Fitting a helical minibinder to a Ferroglobus peptidase

How does a small protein grip a surface that mixes oily side chains, charges and exposed backbone? Burying leucines is favorable, but polar groups that give up water need new partners. This site on a zinc-dependent peptidase from Ferroglobus presents all of these to an 83-residue minibinder.

Target: MIVKISVVRADEKIVEKAVEKLENIYPFLDFEIVKENLPIERAYDSFRDQYVASKIVRMGANGYFKVIVTSVDLYENPLNFVFGLAIPLLRTAVVSYFRLVGENLILRLEKEIMHELGHLFGLDHCNNHCVMRFSNSVYEVDLKPVRFCEKCYSLILRFLENFP

Starting design: DDDDDDDDDDEAYRRLSRLSSRMADRFLRIMDDDDDDDDEKEELLEDLEELREFIETFPPSMAEIKGIYLYSYDIFKEIIEEK

Folding the sequences together gives this model.
């Protein structure tokens, strides 16, 4: 499975480190990192000093499985911020590390990329010890694993059986 | 391997995957500068209606993803109708 990782207003070296670790977790995933110049200023909300996540996803969608990674702060109504957002029919998600910075930045970014990719493969949130746990704080991101639980992994494999 | 209930849920996920894959392939062709964009757009709108009806019949195991696919349907339809 080839997944595009689109670097938009982000440090390529940070993204490369996170993606390298993800490839070691699930060998069936094959990531291609590209730098994109999307016009994300059109997604900017000056009152919030934040970017609308769904608008960035729409700008980057081109039918391939894709995760856009950015350093800008995201929100999506009615939430005051999001770490990421997936739109499964567009096969595209966005993840921001704006709020993940700190000593564990790479691992946090790994988890959020994997979380949104799970949504693109047809998963919802999960209450198990699973990367698909809902997280609305960095503390909650730090508590969840980077891996899918056995149930979620089974669903992904069945989703992939129908991918041409 | 032996659970019959898992087979029904599997079939629903397989149908979702097949339909979403067909829609994505058509979307890619519409993004191309080909002369048959109008025909592909019509077929994609028919797929979108098929998806909308299928979402209403999700088995209980897929009830939690219904909201994500309704949201995704709205955005996808908006993009197609603007093209």
């Amino acid at each position: 499975m080839i997944v595009k990782i689109s670097v938009v207003r982000a440090d390529e070296k940070i993204v490369e480190k996170a993606v390298e670790k993800l490839e070691n977790i699930y060998p069936f995933l094959d990531f291609e990192i590209v730098k994109e110049n999307l016009p994300i200023e059109r997604a900017y909300d000056s009152f919030r000093d934040q970017y609308v996540a769904s608008k960035i996803v729409r700008m980057g969608a081109n039918g391939y499985f894709k995760v856009i990674v950015t350093s800008v702060d995201l929100y999506e109504n009615p939430l005051n911020f999001v770490f990421g957002l997936a739109i499964p029919l567009l096969r595209t998600a966005v993840v921001s590390y704006f709020r993940l910075v700190g000593e564990n930045l790479i691992l946090r970014l790994e988890k959020e990329i994997m979380h949104e990719l799970g949504h693109l493969f047809g998963l919802d949130h999960c209450n198990n010890h699973c990367v698909m746990r809902f997280s609305n704080s960095v503390y909650e991101v730090d508590l969840k694993p980077v891996r899918f639980c056995e149930k979620c992994y089974s669903l992904i494999l069945r989703f992939l059986e129908n991918f041409p | 391997d032996d659970d019959d209930d898992d087979d029904d849920d599997d079939e629903a996920y397989r149908r979702l995957s097949r339909l979403s894959s067909r829609m994505a392939d058509r979307f890619l062709r519409i993004m191309d500068d080909d002369d048959d964009d109008d025909d592909e757009k019509e077929e994609l709108l028919e797929d979108l209606e098929e998806l909308r009806e299928f979402i209403e019949t999700f088995p209980p195991s897929m009830a939690e993803i219904k909201g994500i696919y309704l949201y995704s349907y709205d955005i996808f339809k908006e993009i197609i109708e603007e093209k």

All structures and outcomes here are computed, and none is measured. Each step changes the working design, the best so far, and is compared with it. Changed residues always belong to the binder.

Step 1. What do Arg14Tyr and Ser20Thr do in the first helix? Prediction: the variant is a comparable predicted binder, and neither change is kept. Tyr14 rests on target Asn162 as arginine does, while Thr20 turns a glancing touch on target Leu89 into packing. A few new contacts elsewhere bring no clear gain.

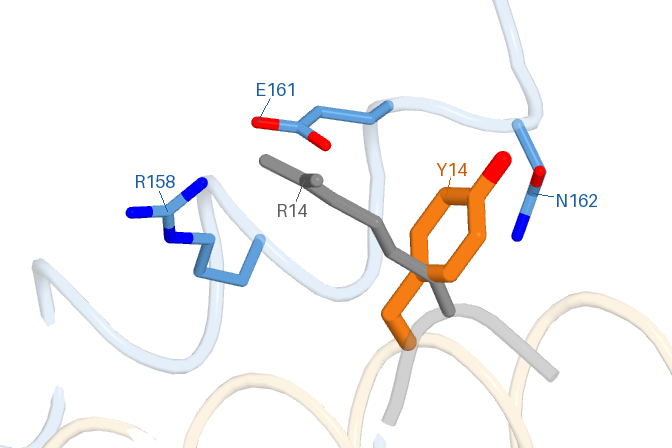
Arg14Tyr near target Arg158, Glu161 and Asn162, with the old side chain gray, the new one orange and target residues blue. Here and below, any dashes link polar atoms that lie close in one sampled model; some don't hold up in repeat predictions, and the text doesn't count them.

Step 2. How do Ile65Leu and Tyr69Lys fare in the third helix? Prediction: they give a poorer predicted binder and are dropped. Ile65 only grazes target residues 122 to 124, but Tyr69 lies against target Pro88 and Leu89. The variant has no reliable pose, so we can only suspect that lysine's charge suits that nonpolar patch badly.

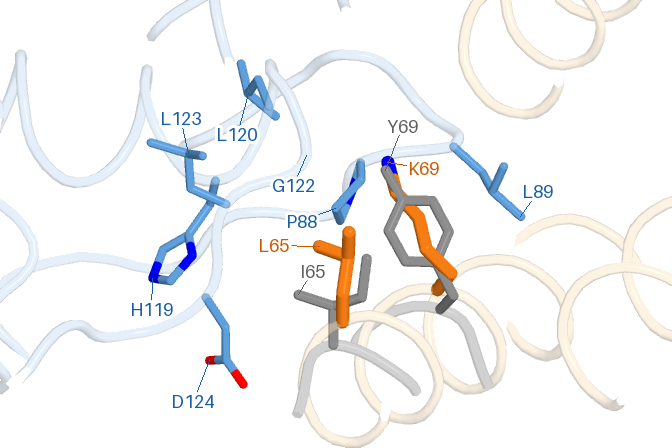
Ile65Leu and Tyr69Lys, overlaid on the earlier pose, near target Pro88, Leu89 and Gly122 to Asp124.

Step 3. What about Tyr69Leu, Tyr71Trp and Tyr73Arg together? Prediction: this is a poorer predicted binder, again without a trustworthy pose. In the working design, which stands, Tyr71 hydrogen-bonds to target Glu76 and Tyr73 just brushes target Leu89. Leucine keeps position 69 nonpolar, so the ring's shape may matter too, though any of the changes could be responsible.

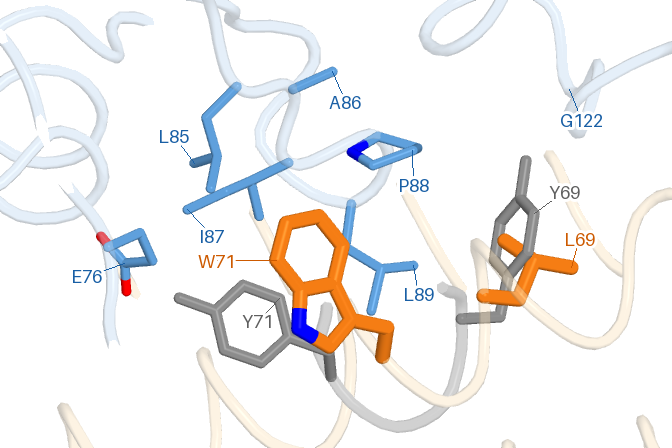
Tyr71Trp and Tyr69Leu near target Glu76, Pro88 and Leu89.

Step 4. Now take Leu51Asp, in the second helix, with Ile65Phe: what follows? Prediction: a poorer predicted binder results, and we discard it. Leu51 covers target Leu89, an unpromising neighbor for a carboxylate, and phenylalanine may be too bulky beside target Gly122. With no dependable pose, both explanations remain guesses.

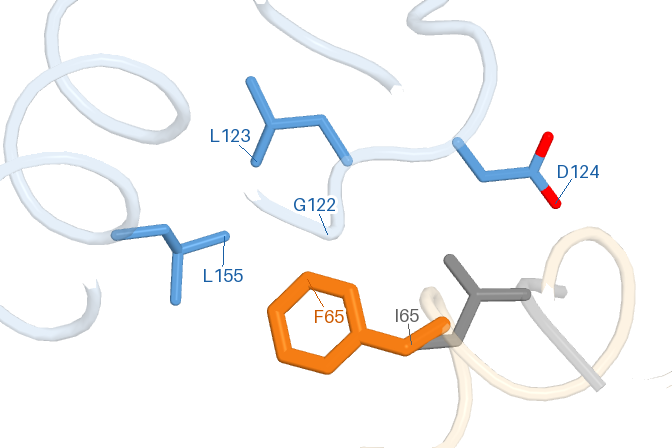
Ile65Phe near target Gly122, Leu123, Asp124 and Leu155.

Step 5. Do Arg14Lys and Phe27Tyr make a difference? Prediction: the design is about as good a predicted binder as before, so we keep the original. Lys14 preserves the packing on target Asn162. Tyr27 reaches target Leu90, where Phe27 has no lasting contact, yet the pair gains nothing overall.

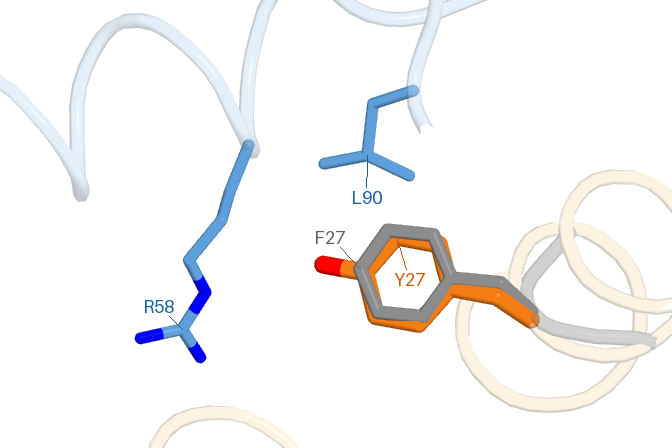
Phe27Tyr near target Arg58 and Leu90, with the old binder overlaid on the new pose.

Step 6. Where do Ser17Arg, Ile68Val and Tyr69His lead? Prediction: to a poorer predicted binder, which is set aside. Ser17 sits against target Asn162, and Ile68 against target Pro88, His119 and Asp124; the variant cannot be placed with confidence. Every replacement of Tyr69 so far accompanies a loss, though never as a lone change.

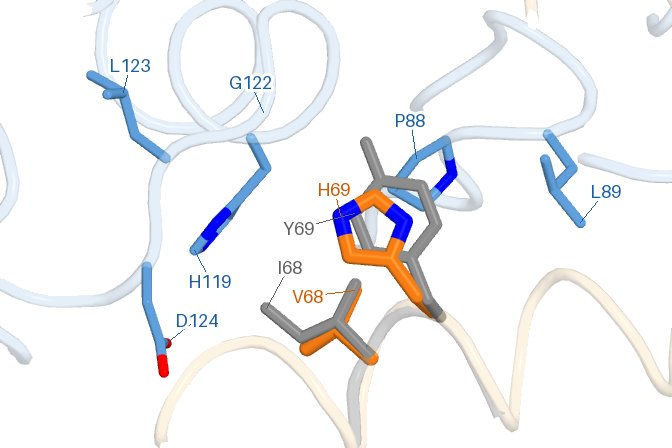
Ile68Val and Tyr69His, overlaid on the earlier pose, near target Pro88, Leu89, His119 and Asp124.

Step 7. What happens with Phe27Leu and Glu78Gln? Prediction: we get an equally good predicted binder, or nearly so, and the working design stays. Leu27 finds target Leu90, while neutral Gln78 gives up the salt bridge to target Arg58. Either the effects cancel or neither matters much.

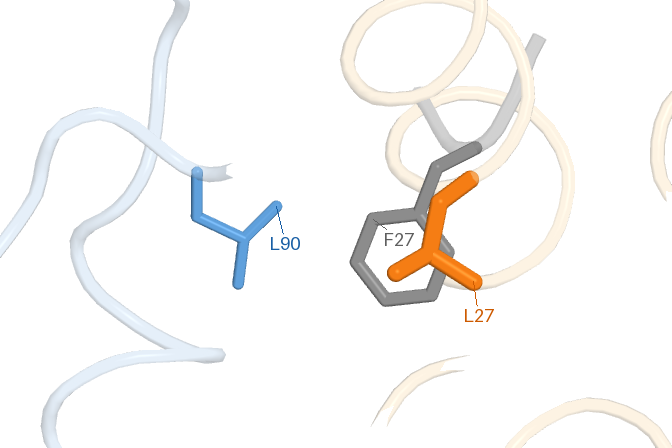
Phe27Leu near target Leu90, with the old binder overlaid on the new pose.

Step 8. And Ser17Gln with Phe76Lys? Prediction: the pair makes a poorer predicted binder and is not kept. The pose is too uncertain to read. Phe76 normally covers target Leu89 and Leu90, which a charged lysine would probably do badly, and glutamine, like arginine earlier, may overfill the space Ser17 occupies.

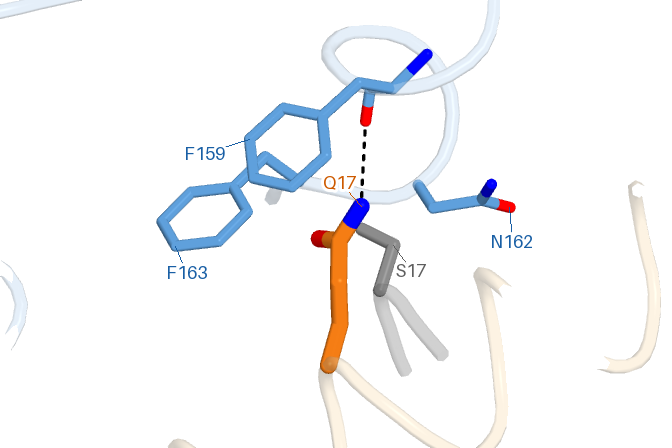
Ser17Gln near target Phe159, Asn162 and Phe163.

Step 9. How does the design take Leu28Gln, Ile68His and Phe76Trp? Prediction: it becomes a poorer predicted binder, so all are dropped. Leu28 loses its nonpolar character beside target Asn62, and larger rings arrive next to target His119 and Leu89. Crowding is plausible, but no credible pose emerges to show it.

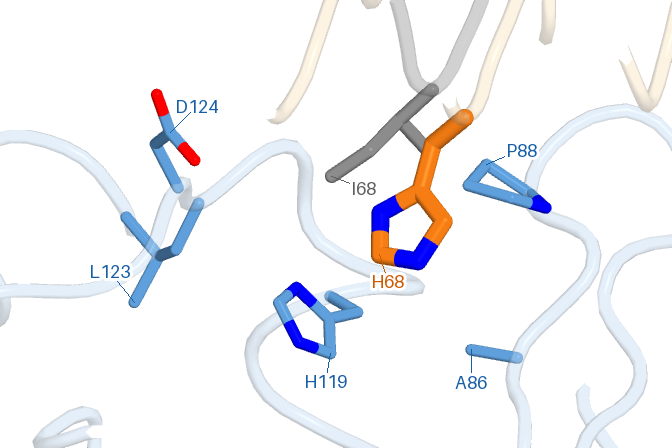
Ile68His near target Pro88, His119, Leu123 and Asp124.

Step 10. What comes of Tyr13Arg, Ala24Leu and Met31Asp, all in the first helix? Prediction: this is a better predicted binder, and it becomes the working design. Tyr13 hardly reaches target Leu155, whereas Arg13 hydrogen-bonds to the backbone of target Gly122. Leu24 keeps alanine's contact with target Arg91 and extends to target Leu90, probably burying more nonpolar surface. Position 31 has no steady partner before or after, and the credit cannot be divided.

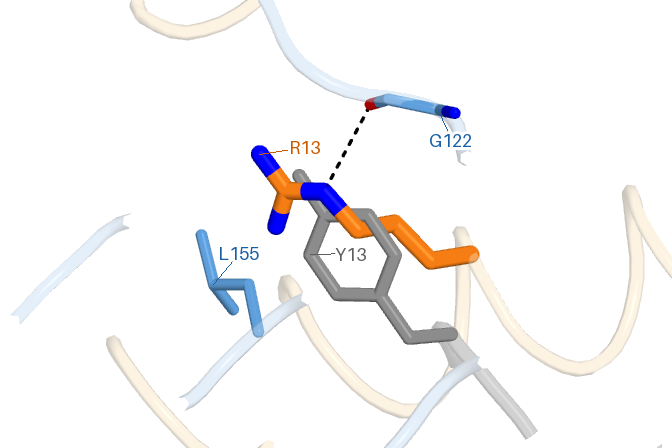
Tyr13Arg near target Gly122 and Leu155.

Step 11. What is the effect of Tyr71Leu and Ser72Glu? Prediction: a poorer predicted binder, which we leave behind. Leu71 loses tyrosine's hydrogen bond and packing with target Glu76. Glu72 loses serine's bond to the backbone of target Leu89, perhaps because a carboxylate is bulkier and cannot donate a hydrogen bond. The binder shifts, taking Arg13 from target Gly122 toward the like charge of target Arg158.

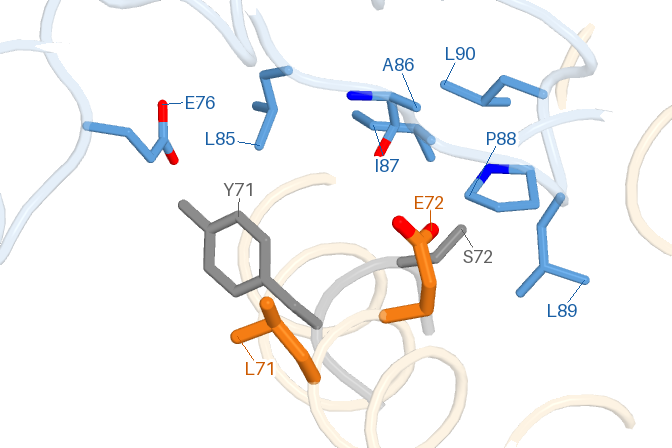
Ser72Glu and Tyr71Leu near target Glu76 and Ile87 to Leu89.

Step 12. Consider Leu28Thr with Glu64His: which way does it go? Prediction: the variant is a poorer predicted binder and is dropped. Thr28 still touches target Asn62, but position 64, in the third helix, exchanges a hydrogen bond with target His125 for packing on target Leu155. The pose moves, and binder Arg13 and Ile65 lose hydrogen bonds to target Gly122 and Asp124, respectively, which may explain the cost.

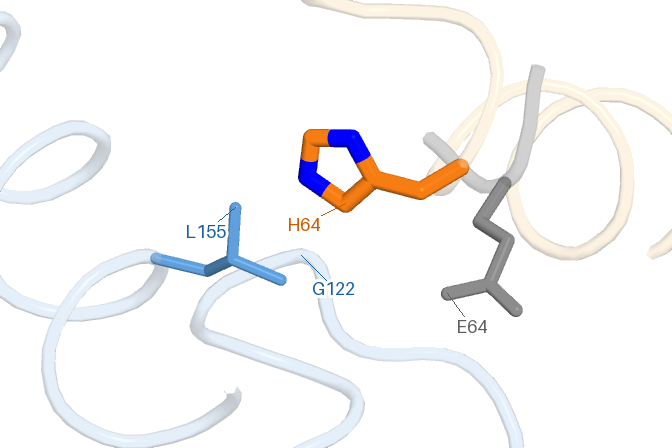
Glu64His near target Gly122 and Leu155, with the old binder overlaid on the new pose.

Step 13. What do Asp10Asn and Ile68Thr bring? Prediction: they make a far better predicted binder, and both are carried forward. Position 10, in the first helix, trades a salt bridge with target Arg158 for a hydrogen bond and packing with target Asn162. Thr68 keeps isoleucine's contacts with target Pro88 and His119, adds target Gly122, and hydrogen-bonds to the backbone of target Leu123 and Asp124. A compact side chain with a hydroxyl seems to suit this loop; neither valine nor histidine offers that combination.

Neither change is tested alone, however. The binder also shifts, and Arg13 and Glu64 lose their hydrogen bonds much as in step 12, so those bonds appear dispensable here.

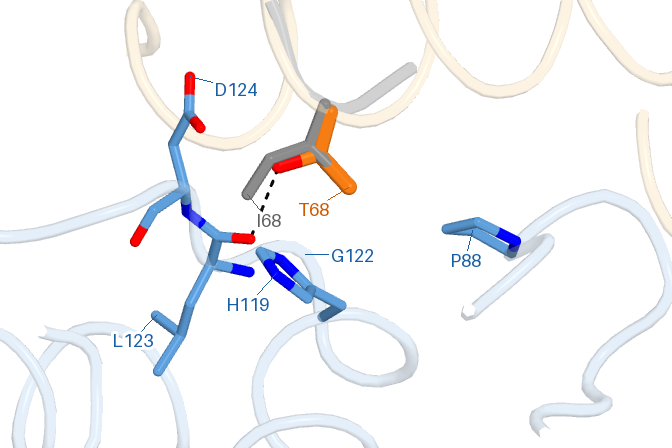
Ile68Thr near target Pro88, His119 and Gly122 to Asp124, with the old binder overlaid on the new pose.

Step 14. What if we make Phe27Tyr and Leu28Ile? Prediction: the result is a poorer predicted binder, and neither is kept. Both hold on to one partner, target Leu90 and Asn62 respectively, but position 27 loses target Arg58 and position 28 loses target Ala61. Binder Thr68 also loses its bond to target Asp124. Since Tyr27 is tolerated in step 5, suspicion leans toward Ile28, although the pose has changed since then.

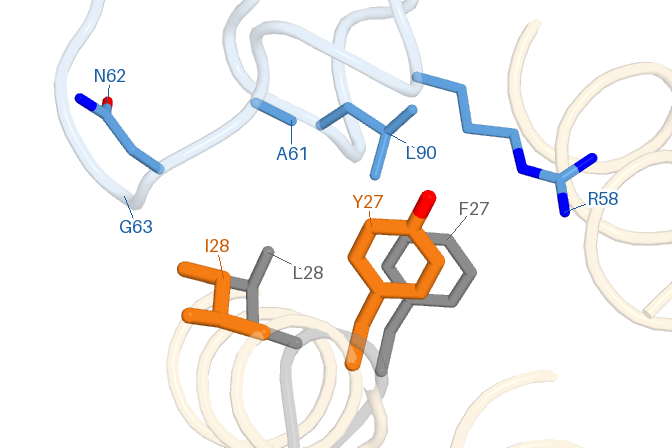
Leu28Ile and Phe27Tyr near target Arg58, Ala61, Asn62 and Leu90.

Step 15. How do Asp6Ser, in the leading loop, and Asn10Tyr compare? Prediction: this is a far poorer predicted binder, and we discard it. Asp6 only skims target Arg158, and Ser6 has no steady partner. Tyr10 gives up asparagine's hydrogen bond and packing with target Asn162, and binder Arg13 and Arg14 also lose contacts with that residue. The large ring may disrupt this polar cluster, though removing a negative charge near target Arg158 could contribute.

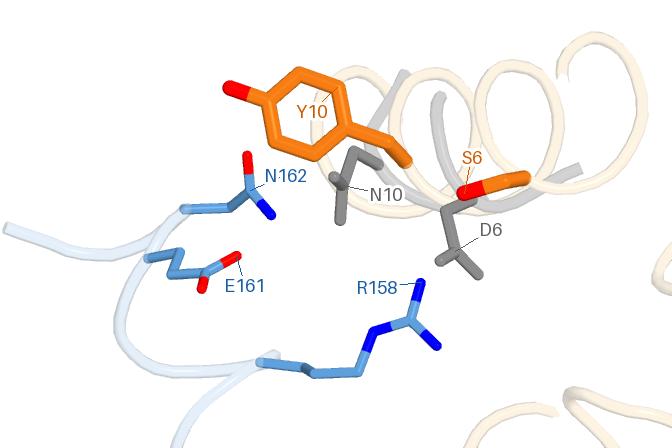
Asn10Tyr and Asp6Ser near target Arg158, Glu161 and Asn162.

Step 16. What about Ser21Lys in the first helix and Gly67Thr in the third? Prediction: together they give a better predicted binder and are kept. Lys21 replaces a hydrogen bond to target Arg91 with packing, despite their like charges. Thr67 rests on target Asp124, which glycine scarcely reaches, and binder Leu24 gains target Gly63. Binder Thr68 loses its bond to target Asp124, so added packing may outweigh the lost hydrogen bonds.

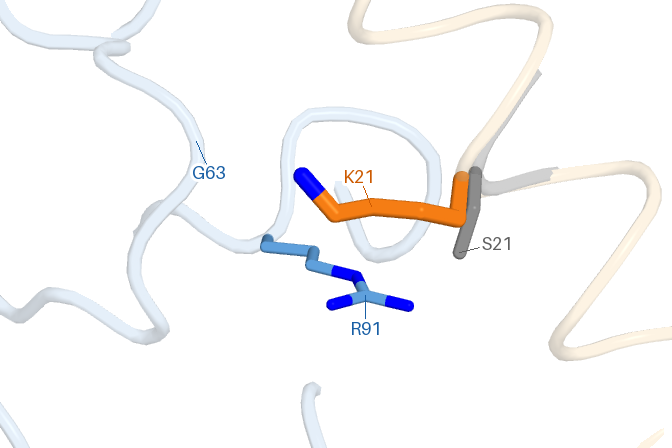
Ser21Lys near target Gly63 and Arg91.

The best design overall carries Asp10Asn, Tyr13Arg, Ser21Lys, Ala24Leu, Met31Asp, Gly67Thr and Ile68Thr. It is a far better predicted binder than the start, with a confidently modelled interface in which Asp31 now forms a salt bridge with target Arg58.

Final design: DDDDDDDDDNEARRRLSRLSKRMLDRFLRIDDDDDDDDDEKEELLEDLEELREFIETFPPSMAEIKTTYLYSYDIFKEIIEEK

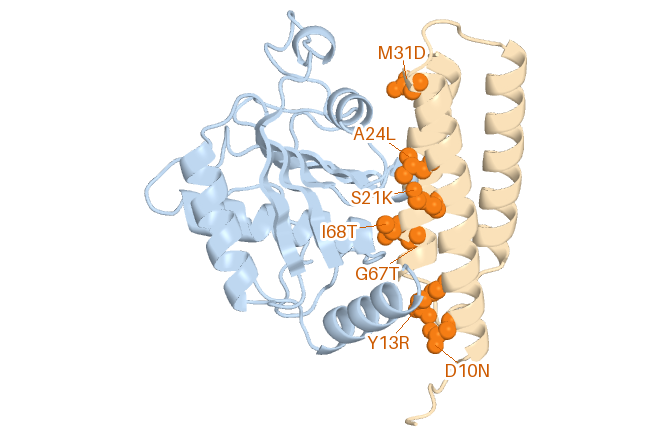
The whole final complex, with the target pale blue, the binder pale orange and side chains that differ from the start as orange spheres.

So what does this target want? The predictions favor nonpolar cover for its Pro88, Leu89 and Leu90, supplied by binder Leu24, Tyr69 and Phe76, with Leu28 beside target Ala61 and Asn62. They favor small hydroxyl side chains, binder Thr68 and Ser72, where the target's backbone is within reach, and a compact amide at binder position 10 facing target Asn162. Lys21 and Thr67 add packing, while binder positions 14 and 27 tolerate some variety.

The predictions argue against charges on the leucine patch, bulky side chains at binder positions 10, 17, 68 and 72, and replacing binder Leu28, Ile65 or Tyr69. Because every change comes with companions, these preferences are inferences from combinations.